# An antibody against ribosomal protein bS6

Our binder covers a patch of helix, loop and strand on small ribosomal subunit protein bS6 from Candidatus Shapirobacteria, where hydrophobic side chains lie among lysines and glutamates.

Here is the target: MNSKIMYEVTVVFVPKTEEKTTEMVFSKLETLLIVANLEKKDHLGLKELSYSMKGNKKGDFWMLTVVSDKTLKLNEVNLFLNREPSVIRYLVIKK

And here is the starting antibody Fv: VH: QITLKESGPTLVKPTQTLTLTCTFSGFSHDYLDLMISWIRQPPGKALEWLALIIYDDEKFNNPSLKSRLTVTKDTSKNQVVLTMTNMDPVDTATYYCARMANFTGFDYWGQGTLVTVSS VL: DIQMTQSPSSLSTSVGDRVTITCRASQGISINLAWYQQKPGKAPKLLIYEASKLASGVASRFSGSGSGTDFTFTISSLQPEDVATYFCQQKNNGTYTFGQGTKLEIK

Computed backbone of the complex, before any changes:
């Protein structure tokens, strides 16, 4: 019997990133997460960073909660988010 | 800019195999954008999802039709191909290909092609 | 397998009226619900995704709400061009199911 695996995916965008750009990033992230069910997608808002990241003192925080009975492609998620210019930080937590 | 178009036979005899091609254009060169589904609609009835194929050839099929469906792609030709075996008059429908936009929705659809299954 | 039940099956109302259509899922689907408009002879058009998000280029009079099993689609002020059939659609574990539709007419 397969157990469900919960993942929390936090993505921090450059402030003032256009909505269509954030939608494009999430669309591509969805391809990598297609086996999962989206439980929650929270826009946490603009928050100060503890130090400047890629020239930014603030970030626009989002958090997705997804549930899967299969292991997600975390290496590919890391590769994708690392190369996205609009993303200044991200964190994937398996719960 | 983004377009999808279905092509293939419009008349098929019972027991024959249907092959439909979805030709797409206007997608970015990023292979992560390639999430294409086949969806059909019998005349006057609800839409029925058939299959999804994504960039790495991973496939998701409607369980009720799983044994009859094959979906493949040729990204060099911008094509996704549906093969459906053992056609029956109840399979008469308009067949669409559509792109999946986000976790839940299909944002771009082809115009559809009516396939009639009859003797 | 998740069943989607739409209500009502048809609706006739006046220009300017508020329209409400509901979908109920047989199991919890969180926010994994989309709404489509389909006019005769045309492919469906995505209006709402992730239960409440307005698709690009879609008029703001359309909205969606709900989570879990009960979802609502609203047209705040009906326009003549909104005559169509409206469908909900769910996603669960990589599979998709559509509602049977609601035919909207103007009287």
């Amino acid at each position: 019997m397969n157990s469900k695996i919960m993942y929390e995916v936090t993505v921090v965008f450059v402030p003032k990133t256009e909505e269509k750009t954030t939608e494009m990033v999430f669309s591509k992230l969805e391809t990598l997460l297609i086996v999962a069910n989206l439980e929650k997608k929270d826009h946490l808002g603009l928050k100060e960073l503890s130090y400047s990241m890629k020239g930014n003192k603030k970030g626009d925080f989002w958090m997705l909660t997804v549930v899967s009975d299969k292991t997600l492609k975390l290496n590919e998620v890391n590769l994708f988010l690392n190369r996205e210019p609009s993303v200044i930080r991200y964190l994937v937590i398996k719960k | 800019q983004i377009t999808l178009k279905e092509s293939g036979p419009t008349l098929v005899k019972p027991t024959q195999t249907l092959t439909l091609t979805c030709t797409f254009s206007g997608f970015s060169h990023d292979y992560l954008d390639l999430m294409i589904s086949w969806i059909r609609q019998p005349p006057g009835k609800a839409l029925e999802w058939l299959a999804l194929i994504i960039y790495d050839d991973e496939k998701f099929n409607n369980p009720s039709l799983k044994s009859r469906l094959t979906v493949t792609k040729d990204t060099s030709k911008n094509q996704v191909v549906l093969t459906m075996t053992n056609m029956d008059p109840v399979d008469t429908a308009t067949y669409y290909c559509a792109r999946m936009a986000n976790f839940t929705g299909f944002d771009y659809w082809g115009q559809g092609t009516l396939v009639t299954v009859s003797s | 397998d998740i069943q989607m039940t739409q209500s009502p099956s048809s609706l006739s109302t006046s220009v300017g009226d508020r329209v409400t259509i509901t979908c109920r899922a047989s199991q919890g689907i969180s926010i994994n619900l989309a709404w489509y408009q389909q006019k005769p002879g045309k492919a469906p058009k995505l209006l709402i995704y992730e239960a409440s998000k307005l698709a690009s280029g879609v008029a703001s009079r359309f909205s969606g709400s709900g989570s879990g099993t009960d979802f609502t689609f609203t047209i705040s002020s009906l326009q003549p061009e909104d005559v169509a059939t409206y469908f909900c659609q769910q996603k669960n574990n990589g599979t998709y199911t559509f509602g049977q539709g609601t035919k909207l007419e103007i009287k």

Every structure and outcome we discuss is computed, not measured. Numbering runs sequentially along each chain. Binder residues are called heavy or light; all others are the target's.

## Candidate 1

We begin with light Ser30Leu and light Lys91Leu. The serine hydrogen-bonds to Glu39, the lysine to the backbone of Ile34 and Ala36. We'd expect binding to be far weaker than the starting design's. No reliable pose emerges, perhaps because leucine side chains cannot make those bonds.

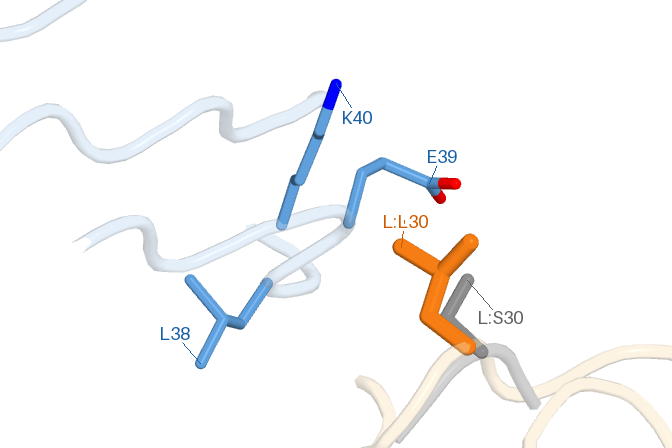
Light Ser30Leu overlaid on the earlier pose near Leu38, Glu39 and Lys40, with the old side chain gray, the new orange and the target blue. The close-ups each come from a single predicted structure, whose polar contacts are dashed; the text follows the consensus of the predictions, so the two can differ.

## Candidate 2

Heavy Met100Leu, heavy Asn102Val and light Ser30Gly replace residues touching Ile34, Glu30 and Glu39, respectively. From what the model says, binding likely changes little. Leucine still rests on Ile34, while the other two contacts fade, suggesting they are dispensable. We keep the starting design.

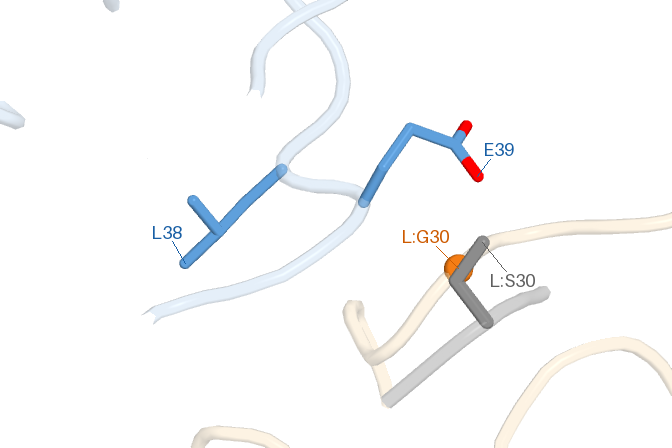
Light Ser30Gly beside Leu38 and Glu39.

## Candidate 3

Heavy Phe103Thr removes a CDR-H3 ring lying against Glu30, Leu33, Leu38 and Leu64. Heavy Tyr55Trp, against Thr31 and Leu32, and light Asn92Ser, at a bond to Asn37, accompany it. Predicted affinity falls. Tryptophan adds a bond to Glu76, but threonine reaches only Glu30 and serine grazes Asn37, losses that probably outweigh it.

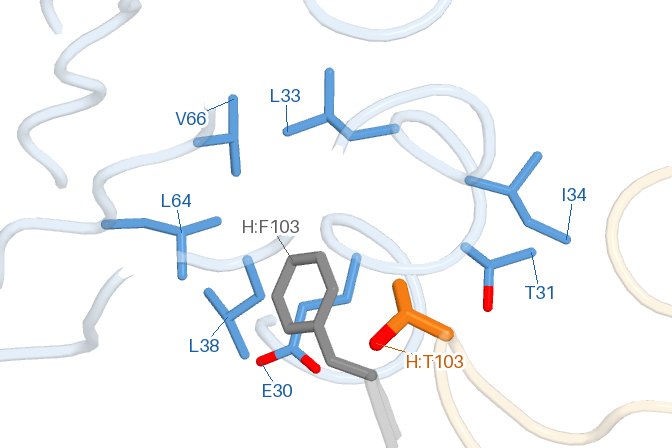
Heavy Phe103Thr among Glu30, Leu33, Leu38 and Leu64.

## Candidate 4

Heavy Phe103Tyr adds a hydroxyl to that ring, and light Lys91Gln replaces the lysine holding the target's backbone. Our forecast: probably a much worse binder. The model cannot place it confidently, as in candidate 1, which casts suspicion on losing the lysine.

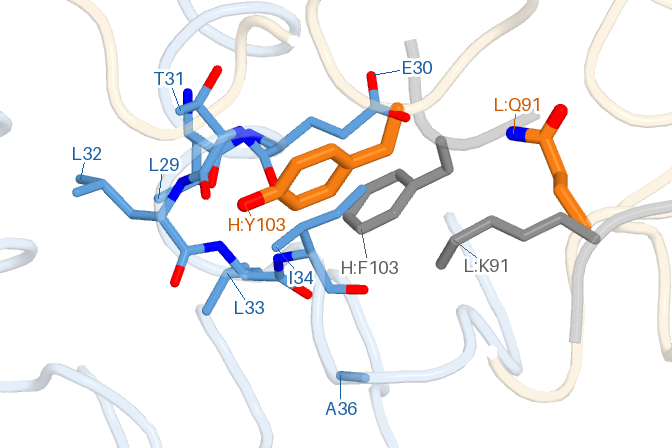
Heavy Phe103Tyr and light Lys91Gln overlaid on the earlier pose near Glu30, Leu33, Ile34 and Ala36.

## Candidate 5

Next come heavy Tyr55Asn, light Ser30Tyr and light Tyr96Arg. The originals meet Thr31 and Leu32, bond to Glu39, and brush Ile34, respectively. If we introduce these, binding is predicted to weaken. The new tyrosine spans Leu38 to Lys40 and arginine leans on Ile34, but asparagine disengages and heavy Asp56 loses its salt bridge to Lys73. A charge beside hydrophobic Ile34 may be costly.

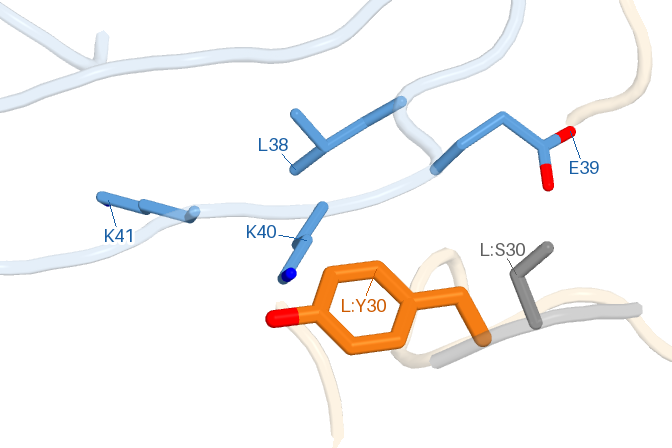
Light Ser30Tyr along Leu38 to Lys41.

## Candidate 6

Heavy Asp30Tyr and light Glu50Trp replace acids paired with Lys28 and Lys41. The modelled grip is looser than before. Tyrosine hardly reaches Lys28, while tryptophan lies against Leu38 and Lys41. Aromatic bulk apparently does not repay the lost salt bridges.

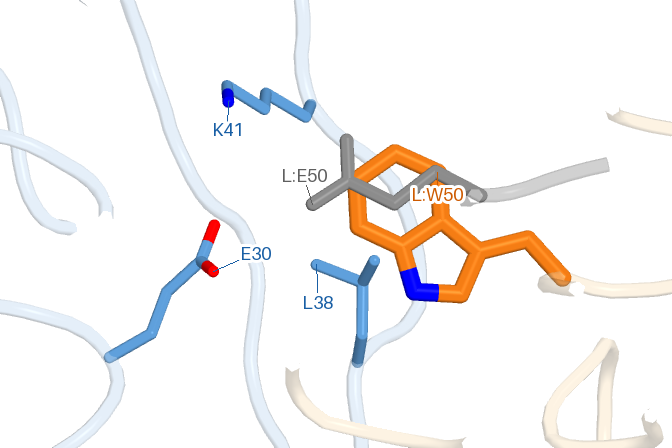
Light Glu50Trp near Glu30, Leu38 and Lys41.

## Candidate 7

Heavy Phe103His and heavy Thr104Asp alter the ring on Glu30 and a neighbour grazing it; light Asn32Phe replaces a partner of Leu38's backbone. We'd expect far weaker binding than with the best design so far. The pose shifts: phenylalanine covers Asn37 to Glu39 without that bond, histidine merely brushes Ile34, and aspartate finds no partner. Glu30 may repel the added acid.

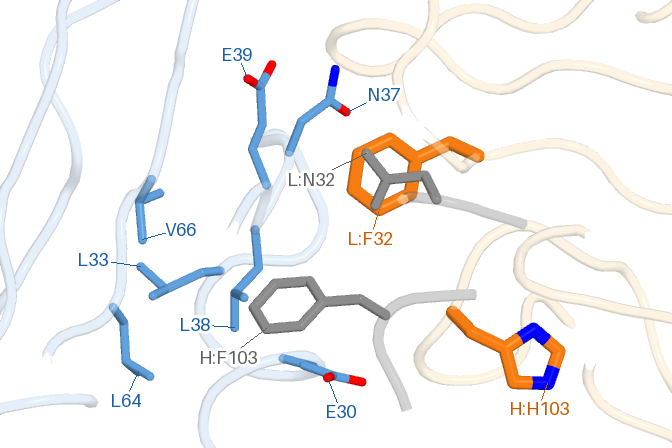
Heavy Phe103His and light Asn32Phe near Glu30, Leu33 and Asn37 to Glu39.

## Candidate 8

Heavy Met35Asp, light Ser30Asp and light Ile31Val change residues resting on Thr31, Glu39 and Leu38, respectively. According to the model, they likely diminish binding sharply. There is no dependable pose to inspect, but burying one acid and setting another beside Glu39 are plausible penalties.

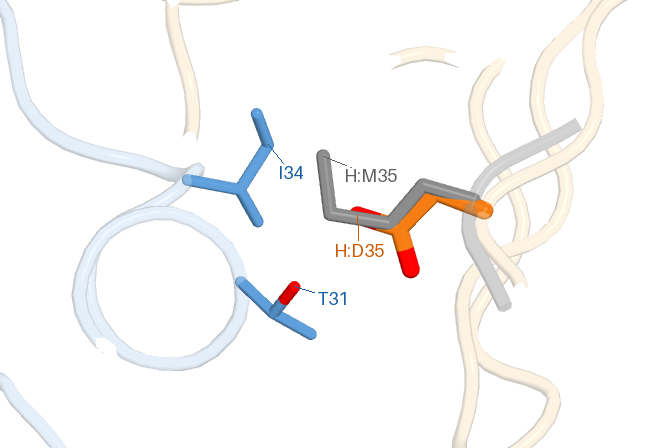
Heavy Met35Asp overlaid on the earlier pose near Thr31 and Ile34.

## Candidate 9

Heavy Glu58Leu replaces an acid paired with Lys73, and light Asn93His a residue bonded to Asn37. Computed affinity falls. Histidine keeps Asn37 and adds bonds to Lys4 and Val35's backbone, yet Lys73 loses its bridges to heavy positions 56 and 58. Those charge pairs seem worth more.

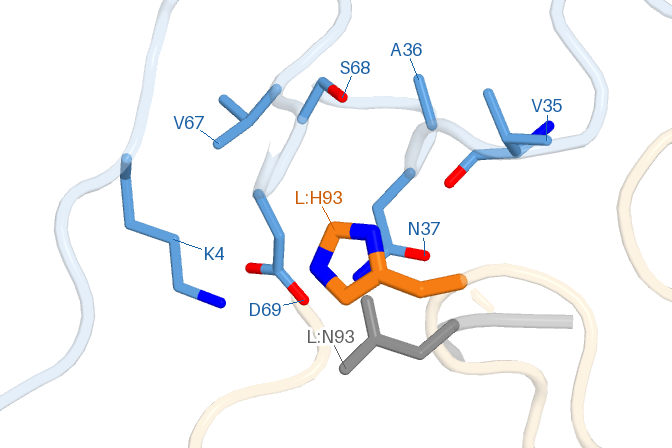
Light Asn93His among Lys4, Val35, Asn37, Ser68 and Asp69.

## Candidate 10

Heavy Tyr55Trp and heavy Phe103Tyr revisit the rings on Thr31 and Glu30, while light Glu50Ile removes Lys41's partner. The prediction: probably a worse binder. Both new rings reach Ile34, but tyrosine leaves Leu33, Leu38 and Leu64. Lost salt bridges, to Lys41 and between heavy Asp56 and Lys73, may contribute.

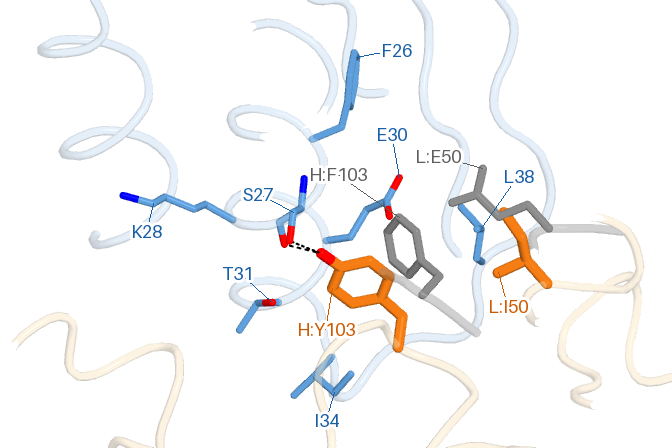
Heavy Phe103Tyr and light Glu50Ile near Glu30, Ile34 and Leu38.

## Candidate 11

Heavy Tyr55Asn, heavy Phe103Tyr and light Ser30Tyr change residues on Thr31, Glu30 and Glu39, respectively. If we introduce them, binding is expected to stay about the same. Both heavy positions lose packing, while light Tyr30 covers Leu38 to Lys40 and bonds to Lys41's backbone, possibly compensating. The starting design remains the best so far.

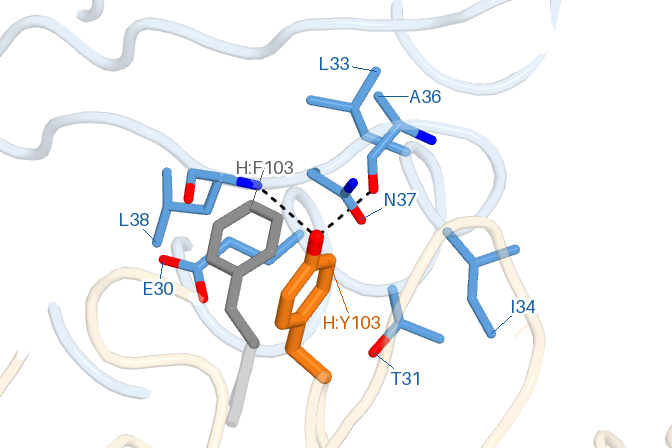
Heavy Phe103Tyr near Glu30, Thr31 and Ile34.

## Candidate 12

Heavy Ala101Pro changes a residue whose backbone bonds to Ser27; light Lys91Tyr replaces the lysine bonded to Ile34 and Ala36. The predicted grip is far looser, with no convincing pose. Proline may distort CDR-H3, and the missing lysine is again a suspect.

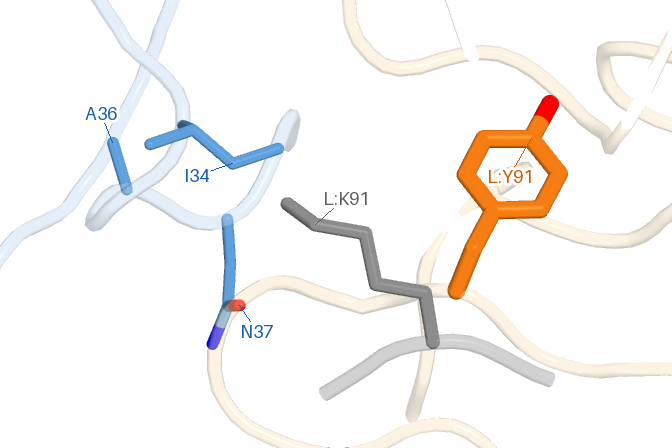
Light Lys91Tyr overlaid on the earlier pose near Ile34, Ala36 and Asn37.

## Candidate 13

Heavy Asn102Arg and heavy Phe103Asn change neighbours whose backbones bond to Glu30, removing the ring from its leucines. We'd expect stronger binding than with the best design so far. Arginine forms salt bridges with Glu23 and Glu30, despite nearby Lys41, and asparagine bonds to the backbone of Glu30, Leu33 and Ala36. Well-matched polar contacts can apparently replace hydrophobic packing here. We carry both substitutions forward.

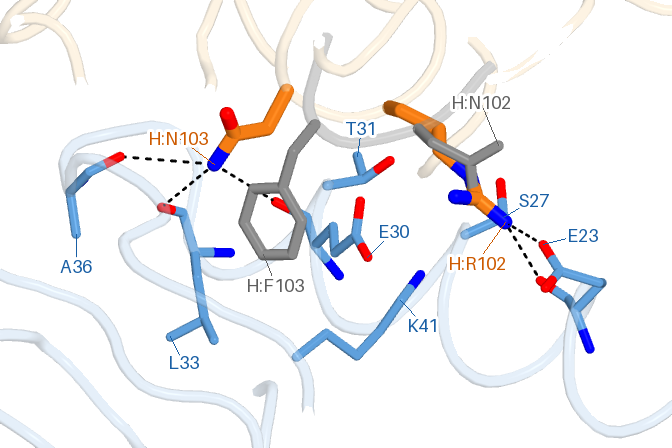
Heavy Asn102Arg and heavy Phe103Asn among Glu23, Glu30, Leu33, Ala36 and Lys41.

## Candidate 14

Heavy Arg102Thr removes that bridging arginine, and heavy His29Asp changes a residue with no lasting target contact. The model says binding likely diminishes. Threonine touches Glu30 and Thr31, and aspartate stays off the target, so the lost salt bridges are the likelier cause.

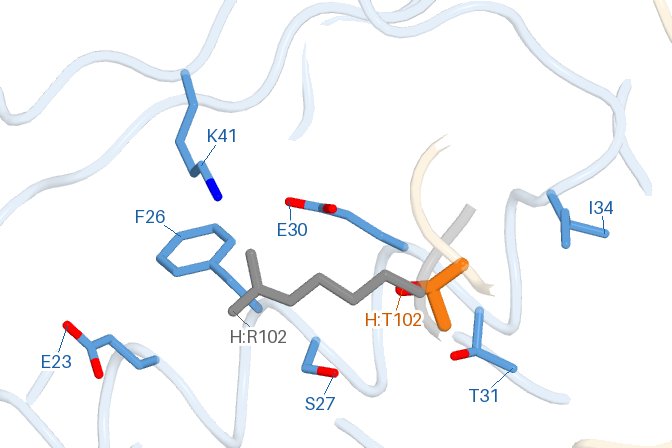
Heavy Arg102Thr near Glu23, Glu30 and Thr31.

## Candidate 15

Heavy His29Tyr and heavy Phe106Arg change residues without stable target contacts; light Asn93Gly removes a side chain bonded to Asn37 and Asp69. Predicted affinity rises greatly. The pose shifts, arginine pairs with Glu23, glycine keeps a backbone bond to Asn37, and tyrosine stays clear. Heavy Leu32 now meets Phe80. The charge pair and the reseating may both help, though we cannot apportion credit. All three substitutions go forward.

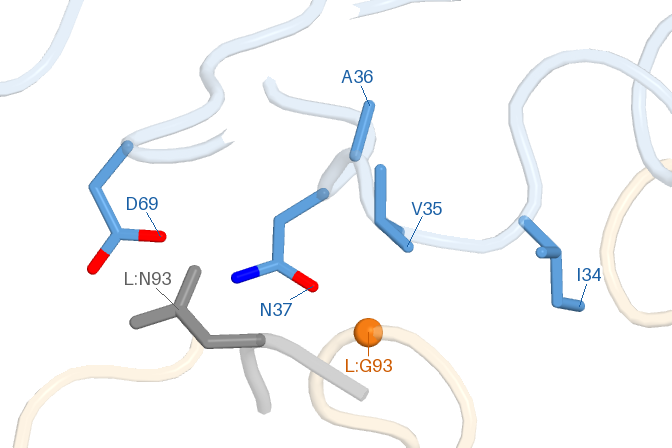
Light Asn93Gly beside Ile34 to Asn37 and Asp69.

## Candidate 16

Heavy Leu32Tyr enlarges a residue nestled against Lys28, Leu32 and Phe80 of the target; light Asn92Lys replaces a partner of Asn37. Our forecast: probably a much worse binder. Tyrosine loses Lys28 and the backbone bond to Thr31, while lysine gives up the Asn37 bond and approaches Lys4. Crowding and charge repulsion are both plausible.

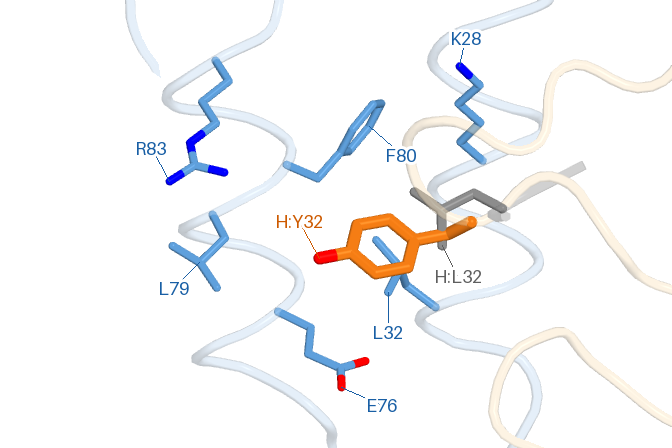
Heavy Leu32Tyr among the target's Lys28, Leu32 and Phe80.

## Candidate 17

Heavy Asp56Leu removes an acid paired with Lys73, though close to Glu76; heavy Arg99Thr replaces a residue bonded to Ser27. If we introduce both, binding is predicted to weaken greatly. No trustworthy pose remains, perhaps because two polar anchors go at once.

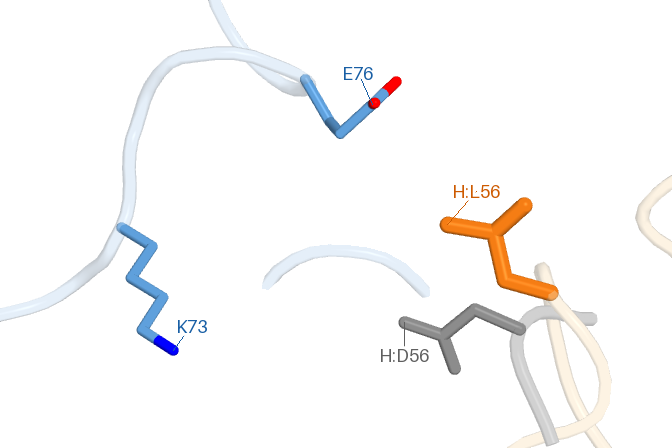
Heavy Asp56Leu near Lys73 and Glu76.

## What this target wants

The best design overall is candidate 15, predicted to bind far better than the start. It carries His29Tyr, Asn102Arg, Phe103Asn and Phe106Arg in the heavy chain, and Asn93Gly in the light.

Here is its sequence: VH: QITLKESGPTLVKPTQTLTLTCTFSGFSYDYLDLMISWIRQPPGKALEWLALIIYDDEKFNNPSLKSRLTVTKDTSKNQVVLTMTNMDPVDTATYYCARMARNTGRDYWGQGTLVTVSS VL: DIQMTQSPSSLSTSVGDRVTITCRASQGISINLAWYQQKPGKAPKLLIYEASKLASGVASRFSGSGSGTDFTFTISSLQPEDVATYFCQQKNGGTYTFGQGTKLEIK

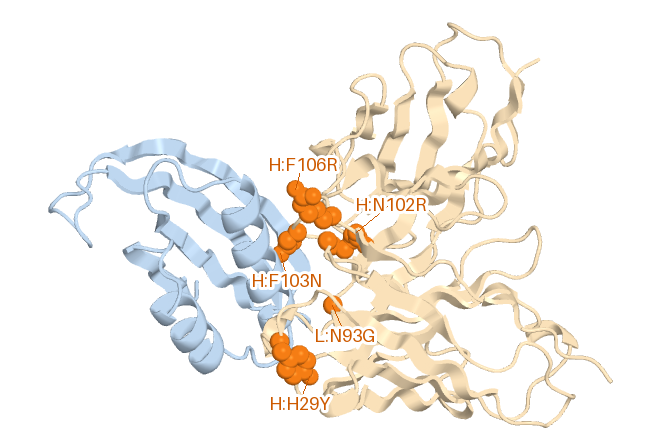
The final complex, with the target pale blue, the binder pale orange and side chains that differ from the start as orange spheres.

Substitutions always come in groups here, so lessons about single positions are inferences. The predictions favor a positive CDR-H3 facing Glu23 and Glu30, with arginines at heavy 102 and 106 and asparagine at heavy 103. In the final pose heavy Arg106 supplies the salt bridge, while heavy Arg102 bonds through its backbone. They also favor acids opposite the target's lysines: heavy Asp30 and heavy Asp33 for Lys28, heavy Asp56 and heavy Glu58 for Lys73, and light Glu50 for Lys41.

Between these charges, the favored design sets heavy Leu32 against Phe80, and hydrophobic heavy Leu52 and heavy Phe60 against Ile34. Light Asn32, light Lys91 and light Asn92 provide hydrogen bonds from Ile34 to Leu38, while glycine suffices at light 93. The predictions discourage replacing light Lys91, trading salt bridges for hydrophobic bulk, and adding acids beside Glu30 or Glu39 or a positive charge beside Lys4.